Nanobody variants against a DUF6504 domain-containing protein

The target, a DUF6504 domain-containing protein from a Bacillota bacterium: MKLLEQKVQVVACFDGANVRPLEFSWRGRRWPVQKVVRTWQQFALLEEQVQVFLVETGSRLAQLSYFPQSGWWQLDKM

The starting nanobody, numbered sequentially along its chain: QVQLVESGGGLVQAGGSLRLSCAASGSDFLILSIGWYRQAPGKQRELVAVITILGSTDYADSVEGRSTISSDNAKNTVYLQLSSLKPEDTAVYYCNANAARRGGDDEEYSYWGQGTQVTVSS

Co-folded model of the target and the binder:
Amino acid sequence: MKLLEQKVQVVACFDGANVRPLEFSWRGRRWPVQKVVRTWQQFALLEEQVQVFLVETGSRLAQLSYFPQSGWWQLDKM
Amino acid sequence: QVQLVESGGGLVQAGGSLRLSCAASGSDFLILSIGWYRQAPGKQRELVAVITILGSTDYADSVEGRSTISSDNAKNTVYLQLSSLKPEDTAVYYCNANAARRGGDDEEYSYWGQGTQVTVSS
């Protein structure tokens, strides 16, 4: 995967305390999330924990991060 | 707004080491990256090192192998450790942050510290 660290728009489902990405928009295209392969929390620079998702989209893997206090989504790698 | 305060500069002999600190504040912003830049008299400001929100780092060729950027989240501080210092490293060192407003638009903002002088004598 190539390092990107770009702001993206994400369609997500919020189910109580859980969040799950369904689709992200990047480079003028919509990328469906077909499977969440792994999810974990980690610390970020000068920030509380973020929720990270490794996802399958088409024939590719993508890593998305969700920053709960800001509502920010980032495409970390693809 | 993000406020950045640099410290740790000073006069050091060639071959010595310094640790520069950048203390950040501004609770309504998400810090996307912190970078260290330097500017010597008569030269353009140049990137020295950057650390991104998920911990990726990058270094200018001129300091690679002689510098380390790191963070301490408990202190809201990013450090630049410089070692094997040369007279050519003499410059004002600036901390820079790229940040986004929490719950706001997609805009990114750039903030700068006042700078800290590093002087390396032979």

Every structure and outcome here is a computed prediction, and none comes from measurement.

1. What happens when the binder has arginine in place of Thr52, histidine in place of Gly103, glycine in place of Asp105 and aspartate in place of Ser110? Predicted binding is stronger, and this variant becomes the running best. In CDR2, Arg52 turns threonine's hydrogen bond with the target's Glu5 into a salt bridge. In CDR3, His103 loses glycine's backbone hydrogen bond to target Ser70, while positions 105 and 110 make little or no contact. The charge pairing may help, but no mutation is isolated.

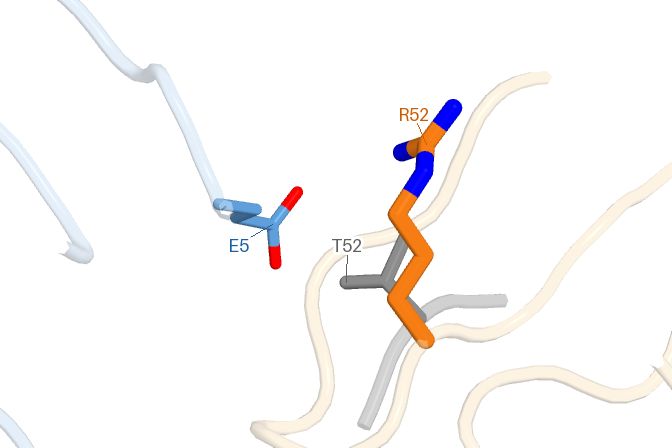
Arginine in place of Thr52 beside Glu5, with the old side chain gray, the new one orange and the target blue. Each close-up shows one of several predicted models, with close polar atoms joined by dashes; the discussion ignores those that don't recur across predictions.

2. How does arginine in place of Leu30 fare, with threonine, aspartate and serine restored at 52, 105 and 110? The variant ranks far lower. Leu30, in CDR1, lies against the target's Glu47 and Trp72, whereas arginine keeps only the tryptophan, and position 52 loses its salt bridge. A charged side chain may suit this partly aromatic surface poorly.

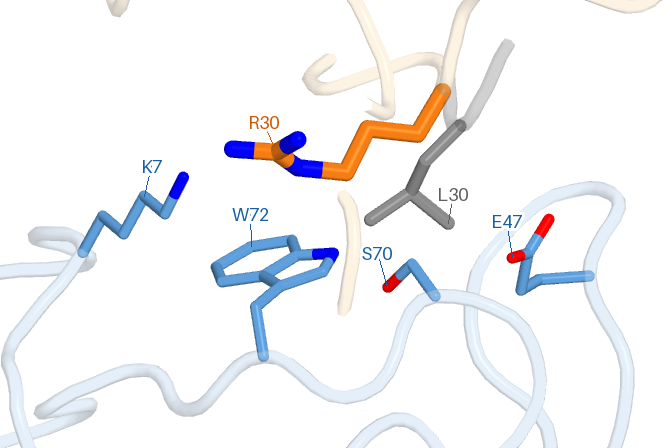
Arginine in place of Leu30, with target Lys7, Glu47, Ser70 and Trp72.

3. What about valine in place of Ile51, tyrosine in place of Ile53, arginine in place of Ser56 and glutamine in place of Arg102? Predicted binding is much weaker. Tyr53 hydrogen-bonds to target Gln74 and Asp76, and Arg56 pairs with target Glu5. However, the target's Leu45 loses its packing with position 51 and its backbone hydrogen bond with 53, and the salt bridge from 102 to target Glu47 disappears. These losses apparently outweigh the gains.

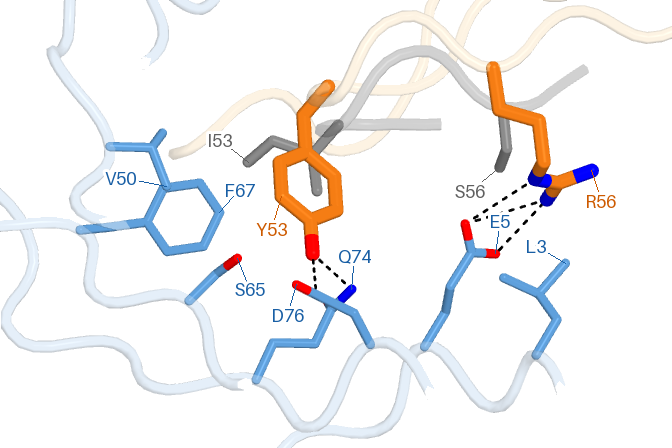
Tyrosine in place of Ile53 and arginine in place of Ser56, with target residues including Glu5, Phe67, Gln74 and Asp76.

4. Does valine in place of Thr57 matter? Predicted binding is essentially unchanged, and the running best stays. The two side chains are similar in shape, and neither makes lasting contact with the target from this CDR2 position.

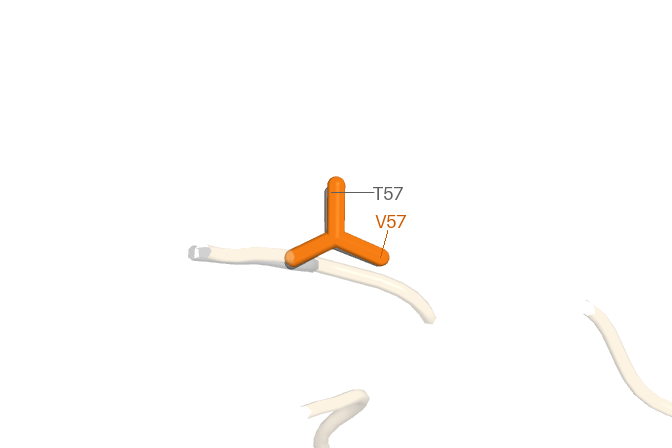
Valine in place of Thr57, with no target residue close enough to show.

5. What follows from isoleucine in place of Leu30, tyrosine in place of Ile51, histidine in place of Arg52 and serine in place of Leu54? Together they are predicted to destabilize the complex greatly. The original residues touch the target's Glu47, Trp72, Leu45, Glu5 and Asp76. The variant cannot be placed reliably on the target, so its contacts are unknown.

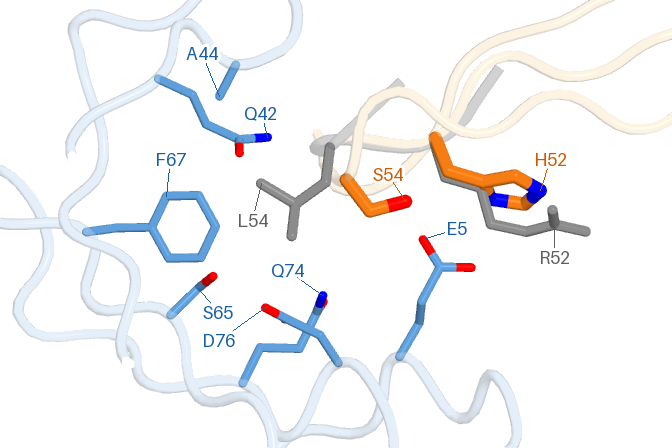
Serine in place of Leu54 and histidine in place of Arg52, laid onto the earlier pose near target Glu5, Phe67 and Asp76.

6. How does CDR1 respond to tyrosine in place of Phe29 and leucine in place of Ile34? The variant is inferior by the score. Tyr29 only grazes target Glu47, where phenylalanine had no lasting contact. Leu34 merely brushes the target's Leu45 and Leu46, against which isoleucine rests firmly.

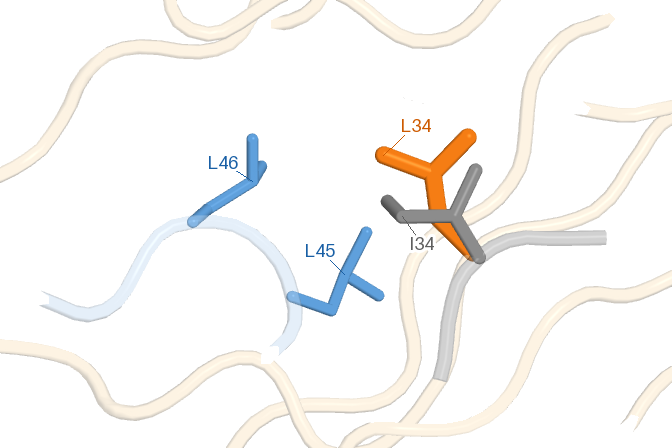
Leucine in place of Ile34, with target Leu45 and Leu46.

7. And leucine in place of Ile34 alone? This mutation is predicted to weaken binding, so it could account for the previous result. Contact with target Leu45 and Leu46 again fades. Leucine is as hydrophobic as isoleucine but branches farther from the backbone, so its shape may be the difficulty.

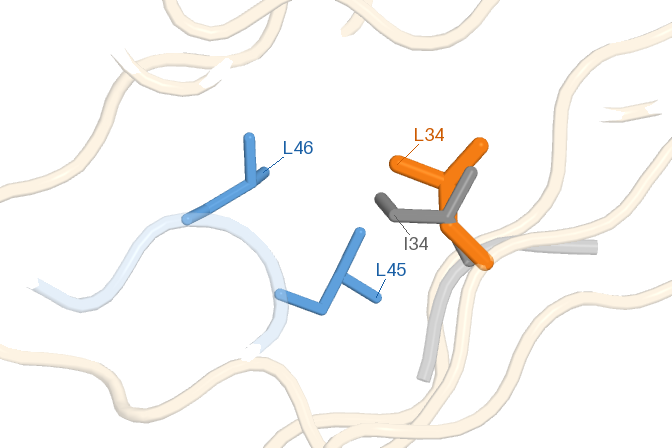
Leucine in place of Ile34 as the sole mutation, beside target Leu45 and Leu46.

8. What comes of asparagine in place of Leu30, valine in place of Leu32, glycine in place of Ser33 and serine in place of Asp106? The variant ranks much lower. Asn30 hydrogen-bonds to target Ser70 but leaves Glu47. Positions 30 and 32 still meet target Trp72, though the binder's Ala100 no longer does. Ser106 gives up aspartate's salt bridge to target Lys7 and hydrogen bond to Gln9. Poorer cover of the tryptophan and the lost charge pair may both contribute.

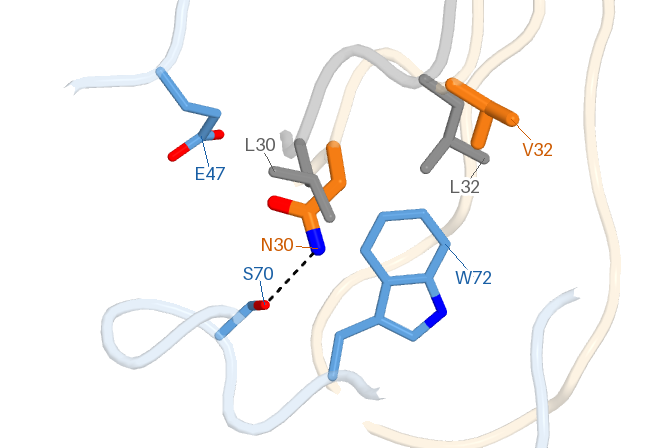
Asparagine in place of Leu30 and valine in place of Leu32, with target Glu47, Ser70 and Trp72.

9. What is the effect of glycine in place of Asp28, tyrosine in place of Phe29, serine in place of Arg52 and aspartate in place of Gly105? The variant ranks about level with the running best and is not kept. Ser52 holds target Glu5 by a hydrogen bond instead of a salt bridge. The binder's Ile51 and Ile53 lose contacts with target Leu45, while its Ile31 gains packing on Leu45 and Leu46, perhaps compensating. Arg52 seems dispensable here, which casts more suspicion on Arg30 in variant 2.

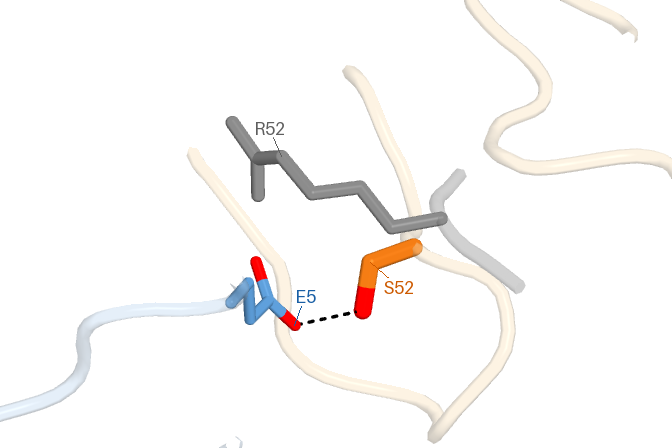
Serine in place of Arg52, beside target Glu5.

10. What does isoleucine in place of Leu30 do by itself? Predicted binding is weaker. Isoleucine keeps the target's Glu47 and Trp72 and adds Phe67, and the binder's Gly104 gains a backbone hydrogen bond to target Lys7. These contacts do not explain the decline, though leucine's shape may simply fit better.

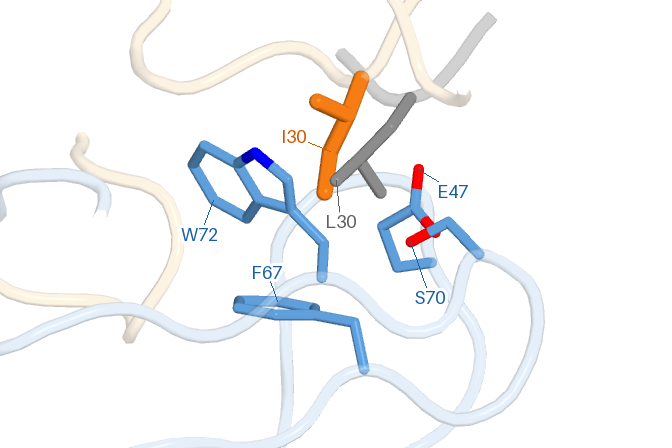
Isoleucine in place of Leu30, with target Glu47, Phe67, Ser70 and Trp72.

11. How do lysine in place of Arg52, glutamine in place of Ile53, methionine in place of Ser56 and glutamine in place of His103 fare? The variant is far inferior by the score. Lys52 hardly reaches target Glu5 despite its charge, and Met56 cannot keep serine's hydrogen bond to that glutamate. Gln53 retains target Leu45 and Phe67 and adds a hydrogen bond to Gln74, while position 103 stays marginal. Releasing Glu5 may be costly, as may putting a polar group against Phe67.

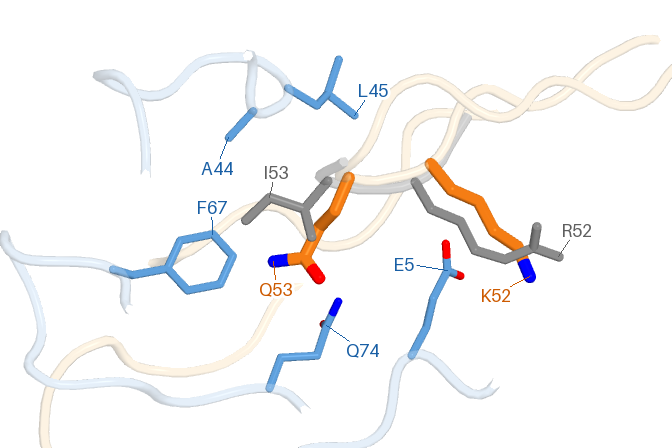
Glutamine in place of Ile53 and lysine in place of Arg52, with target residues including Glu5, Leu45, Phe67 and Gln74.

12. What about leucine in place of Ile51 with aspartate in place of Arg52? The pair is predicted to weaken binding sharply. Asp52 puts a negative charge beside the target's Glu5, probably turning attraction into repulsion. Leu51 also loosens contact with target Leu45, so the blame may be shared.

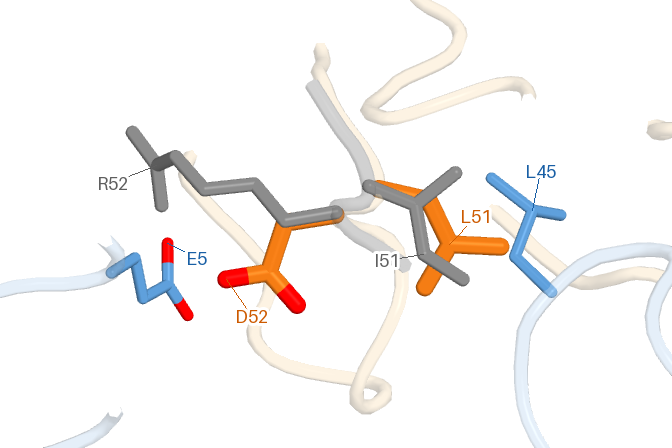
Aspartate in place of Arg52 and leucine in place of Ile51, with target Glu5 and Leu45.

13. What happens with phenylalanine in place of Leu30, valine in place of Leu32, tyrosine in place of Ile51 and asparagine in place of Arg52? The variant ranks far lower. The replaced residues meet target Glu47, Trp72, Leu45 and Glu5, and no dependable binding arrangement emerges without them. Tyr51 also appears in variant 5, hinting that its ring is too bulky, but it is never tested alone.

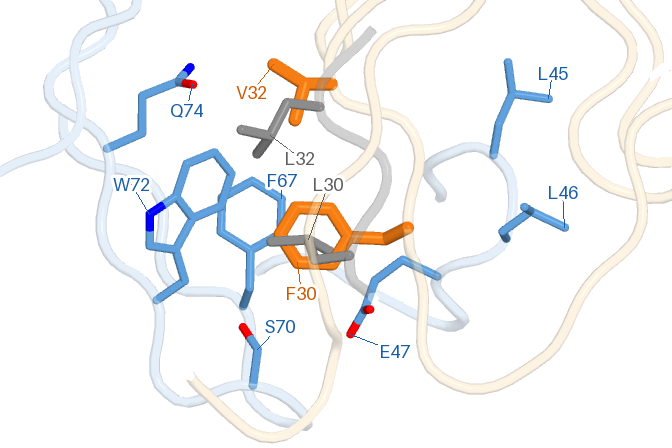
Phenylalanine in place of Leu30 and valine in place of Leu32, with target residues including Glu47, Phe67 and Trp72.

14. How does CDR3 take leucine in place of Arg102 and tryptophan in place of Glu108? These mutations are predicted to destabilize the complex. Trp108 settles against the target's Trp72, which glutamate only grazes. Leu102 keeps target Ser70 but cannot form the salt bridge to Glu47, and that loss seems to exceed any aromatic gain.

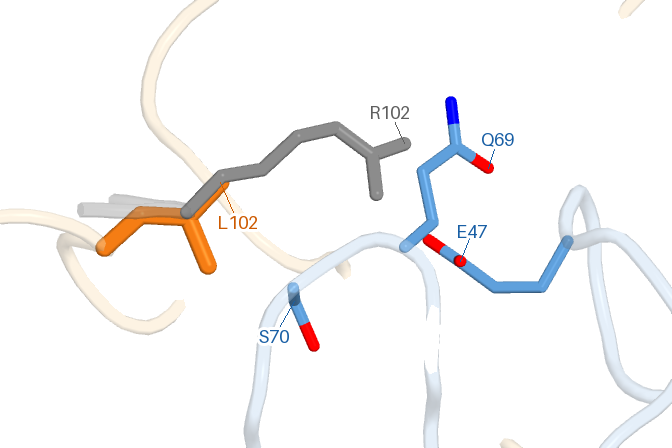
Leucine in place of Arg102, with target Glu47, Gln69 and Ser70.

15. What results from glutamine in place of Leu32 and glutamate in place of Ala100? Predicted binding is weaker. Glu100 forms a salt bridge with target Lys7, but the binder's Asp106 stops packing against that lysine. Both new residues still touch target Trp72, whose broad ring probably prefers the original nonpolar neighbors.

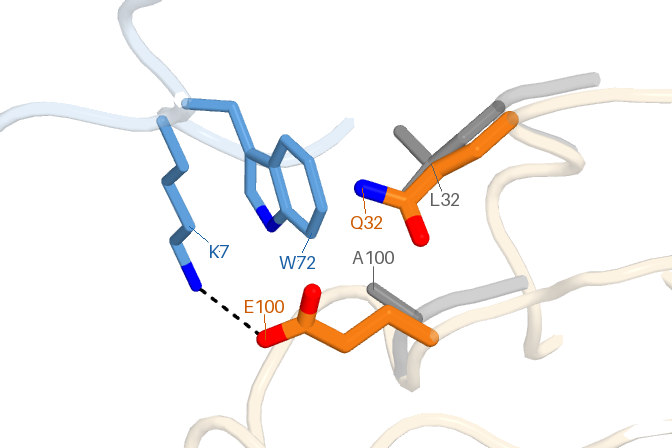
Glutamate in place of Ala100 and glutamine in place of Leu32, with target Lys7 and Trp72.

16. What about tyrosine in place of both Asp28 and Phe29? The variant is superior by the score and becomes the running best. Neither CDR1 position holds the target steadily, before or after. Elsewhere, the binder's Leu30 gains packing on target Ser70 and His103 hydrogen-bonds to that serine's backbone, while Arg52 loses its salt bridge to target Glu5. The benefit may be indirect, through the way the loops sit.

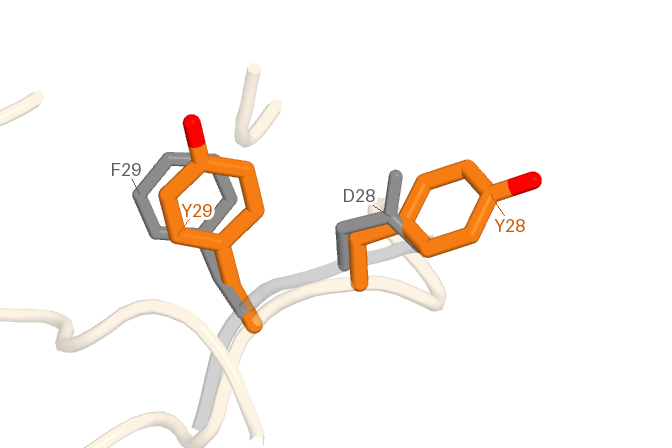
Tyrosines in place of Asp28 and Phe29, with no target residue close enough to show.

17. How does glutamate in place of Ile34 fare? It is predicted to strengthen binding and joins the running best. Glu34 only skims target Leu45 and Leu46, where isoleucine packed against Leu45. The binder's Leu30 and Arg102 switch from target Glu47 to Glu48, and its framework Asn73 trades a backbone hydrogen bond with Glu47 for packing. Leu34 also loosened local contact yet ranked lower, so that loosening explains little; the wider rearrangement may matter more.

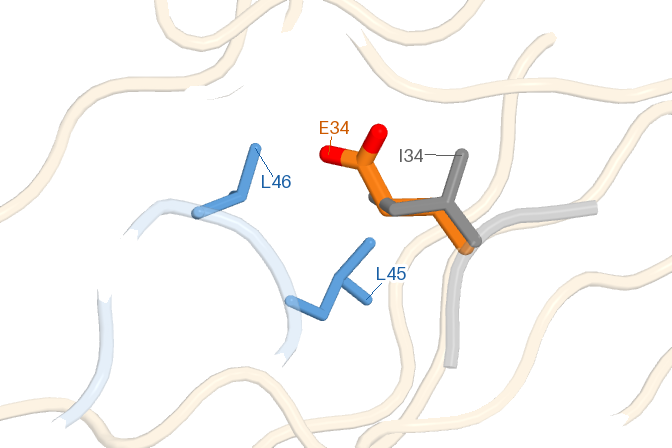
Glutamate in place of Ile34, with target Leu45 and Leu46.

18. What follows from valine in place of Thr57 with threonine in place of Asn98? Predicted binding is much weaker, although neither position makes lasting target contact. The binder's Leu30 and Arg102 return from target Glu48 to Glu47. Since Val57 was neutral in an earlier design, Thr98 is the likelier cause, perhaps by altering support for CDR3.

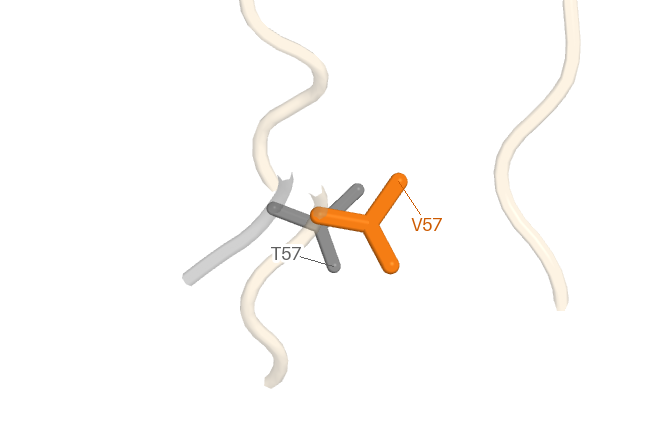
Valine in place of Thr57, with no target residue near enough to appear.

19. And tyrosine in place of both Arg102 and Asp106? The variant ranks far lower. Both rings lie against the target's Lys7 and Trp72, but the salt bridges to Glu48 and Lys7 vanish, along with hydrogen bonds to target Gln9 and the Gln69 backbone. Aromatic packing appears a poor substitute for these polar contacts.

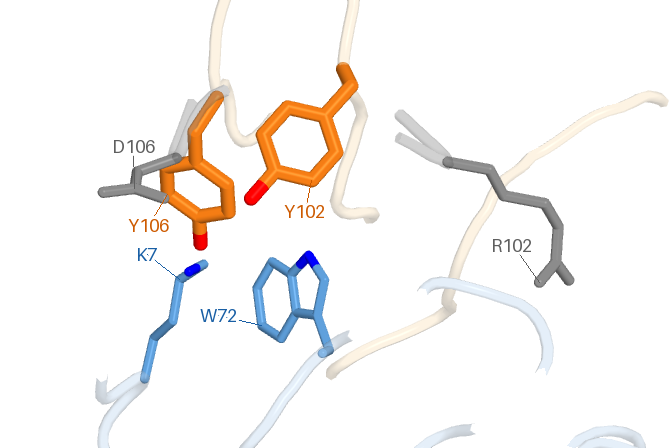
Tyrosines in place of Arg102 and Asp106 near target Lys7 and Trp72, with the old binder laid onto the new pose.

The best design overall is variant 17, which carries the mutations of variants 1, 16 and 17. It ranks far higher than the start and has a confidently predicted interface.

Its sequence: QVQLVESGGGLVQAGGSLRLSCAASGSYYLILSEGWYRQAPGKQRELVAVIRILGSTDYADSVEGRSTISSDNAKNTVYLQLSSLKPEDTAVYYCNANAARRHGGDEEYDYWGQGTQVTVSS

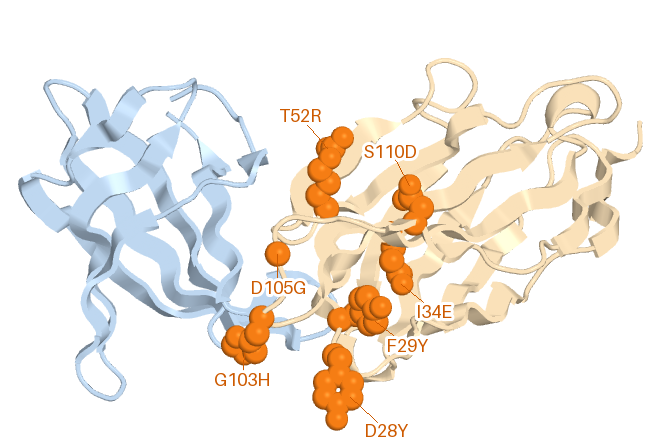
The final complex, with the target pale blue, the binder pale orange and side chains that differ from the start as orange spheres.

The predictions favor nonpolar cover for the target's Trp72 and Phe67: binder Leu30, Leu32 and Ala100 on the tryptophan, and Leu30, Ile53 and Leu54 on the phenylalanine. Along target residues 44 to 47, they favor Ile31 packing and backbone-directed hydrogen bonds from the binder's Ile53 and Asn73.

Around this core, they favor complementary charges, with binder Arg102 facing target Glu47 or Glu48 and Asp106 facing Lys7. The binder's Ser56 supplies a hydrogen bond to target Glu5, and His103 bonds to the backbone of target Gln69 and Ser70. Glu34 and the tyrosine pair at 28 and 29 seem to help the binder indirectly.

In the binder, the predictions disfavor leucine at 34 and isoleucine at 30. With less certainty, because the mutations come in groups, they also disfavor a negative charge at 52, replacing Ile51 or Asn98, polar side chains at 30, 32 or 100, and uncharged ones at 102 or 106.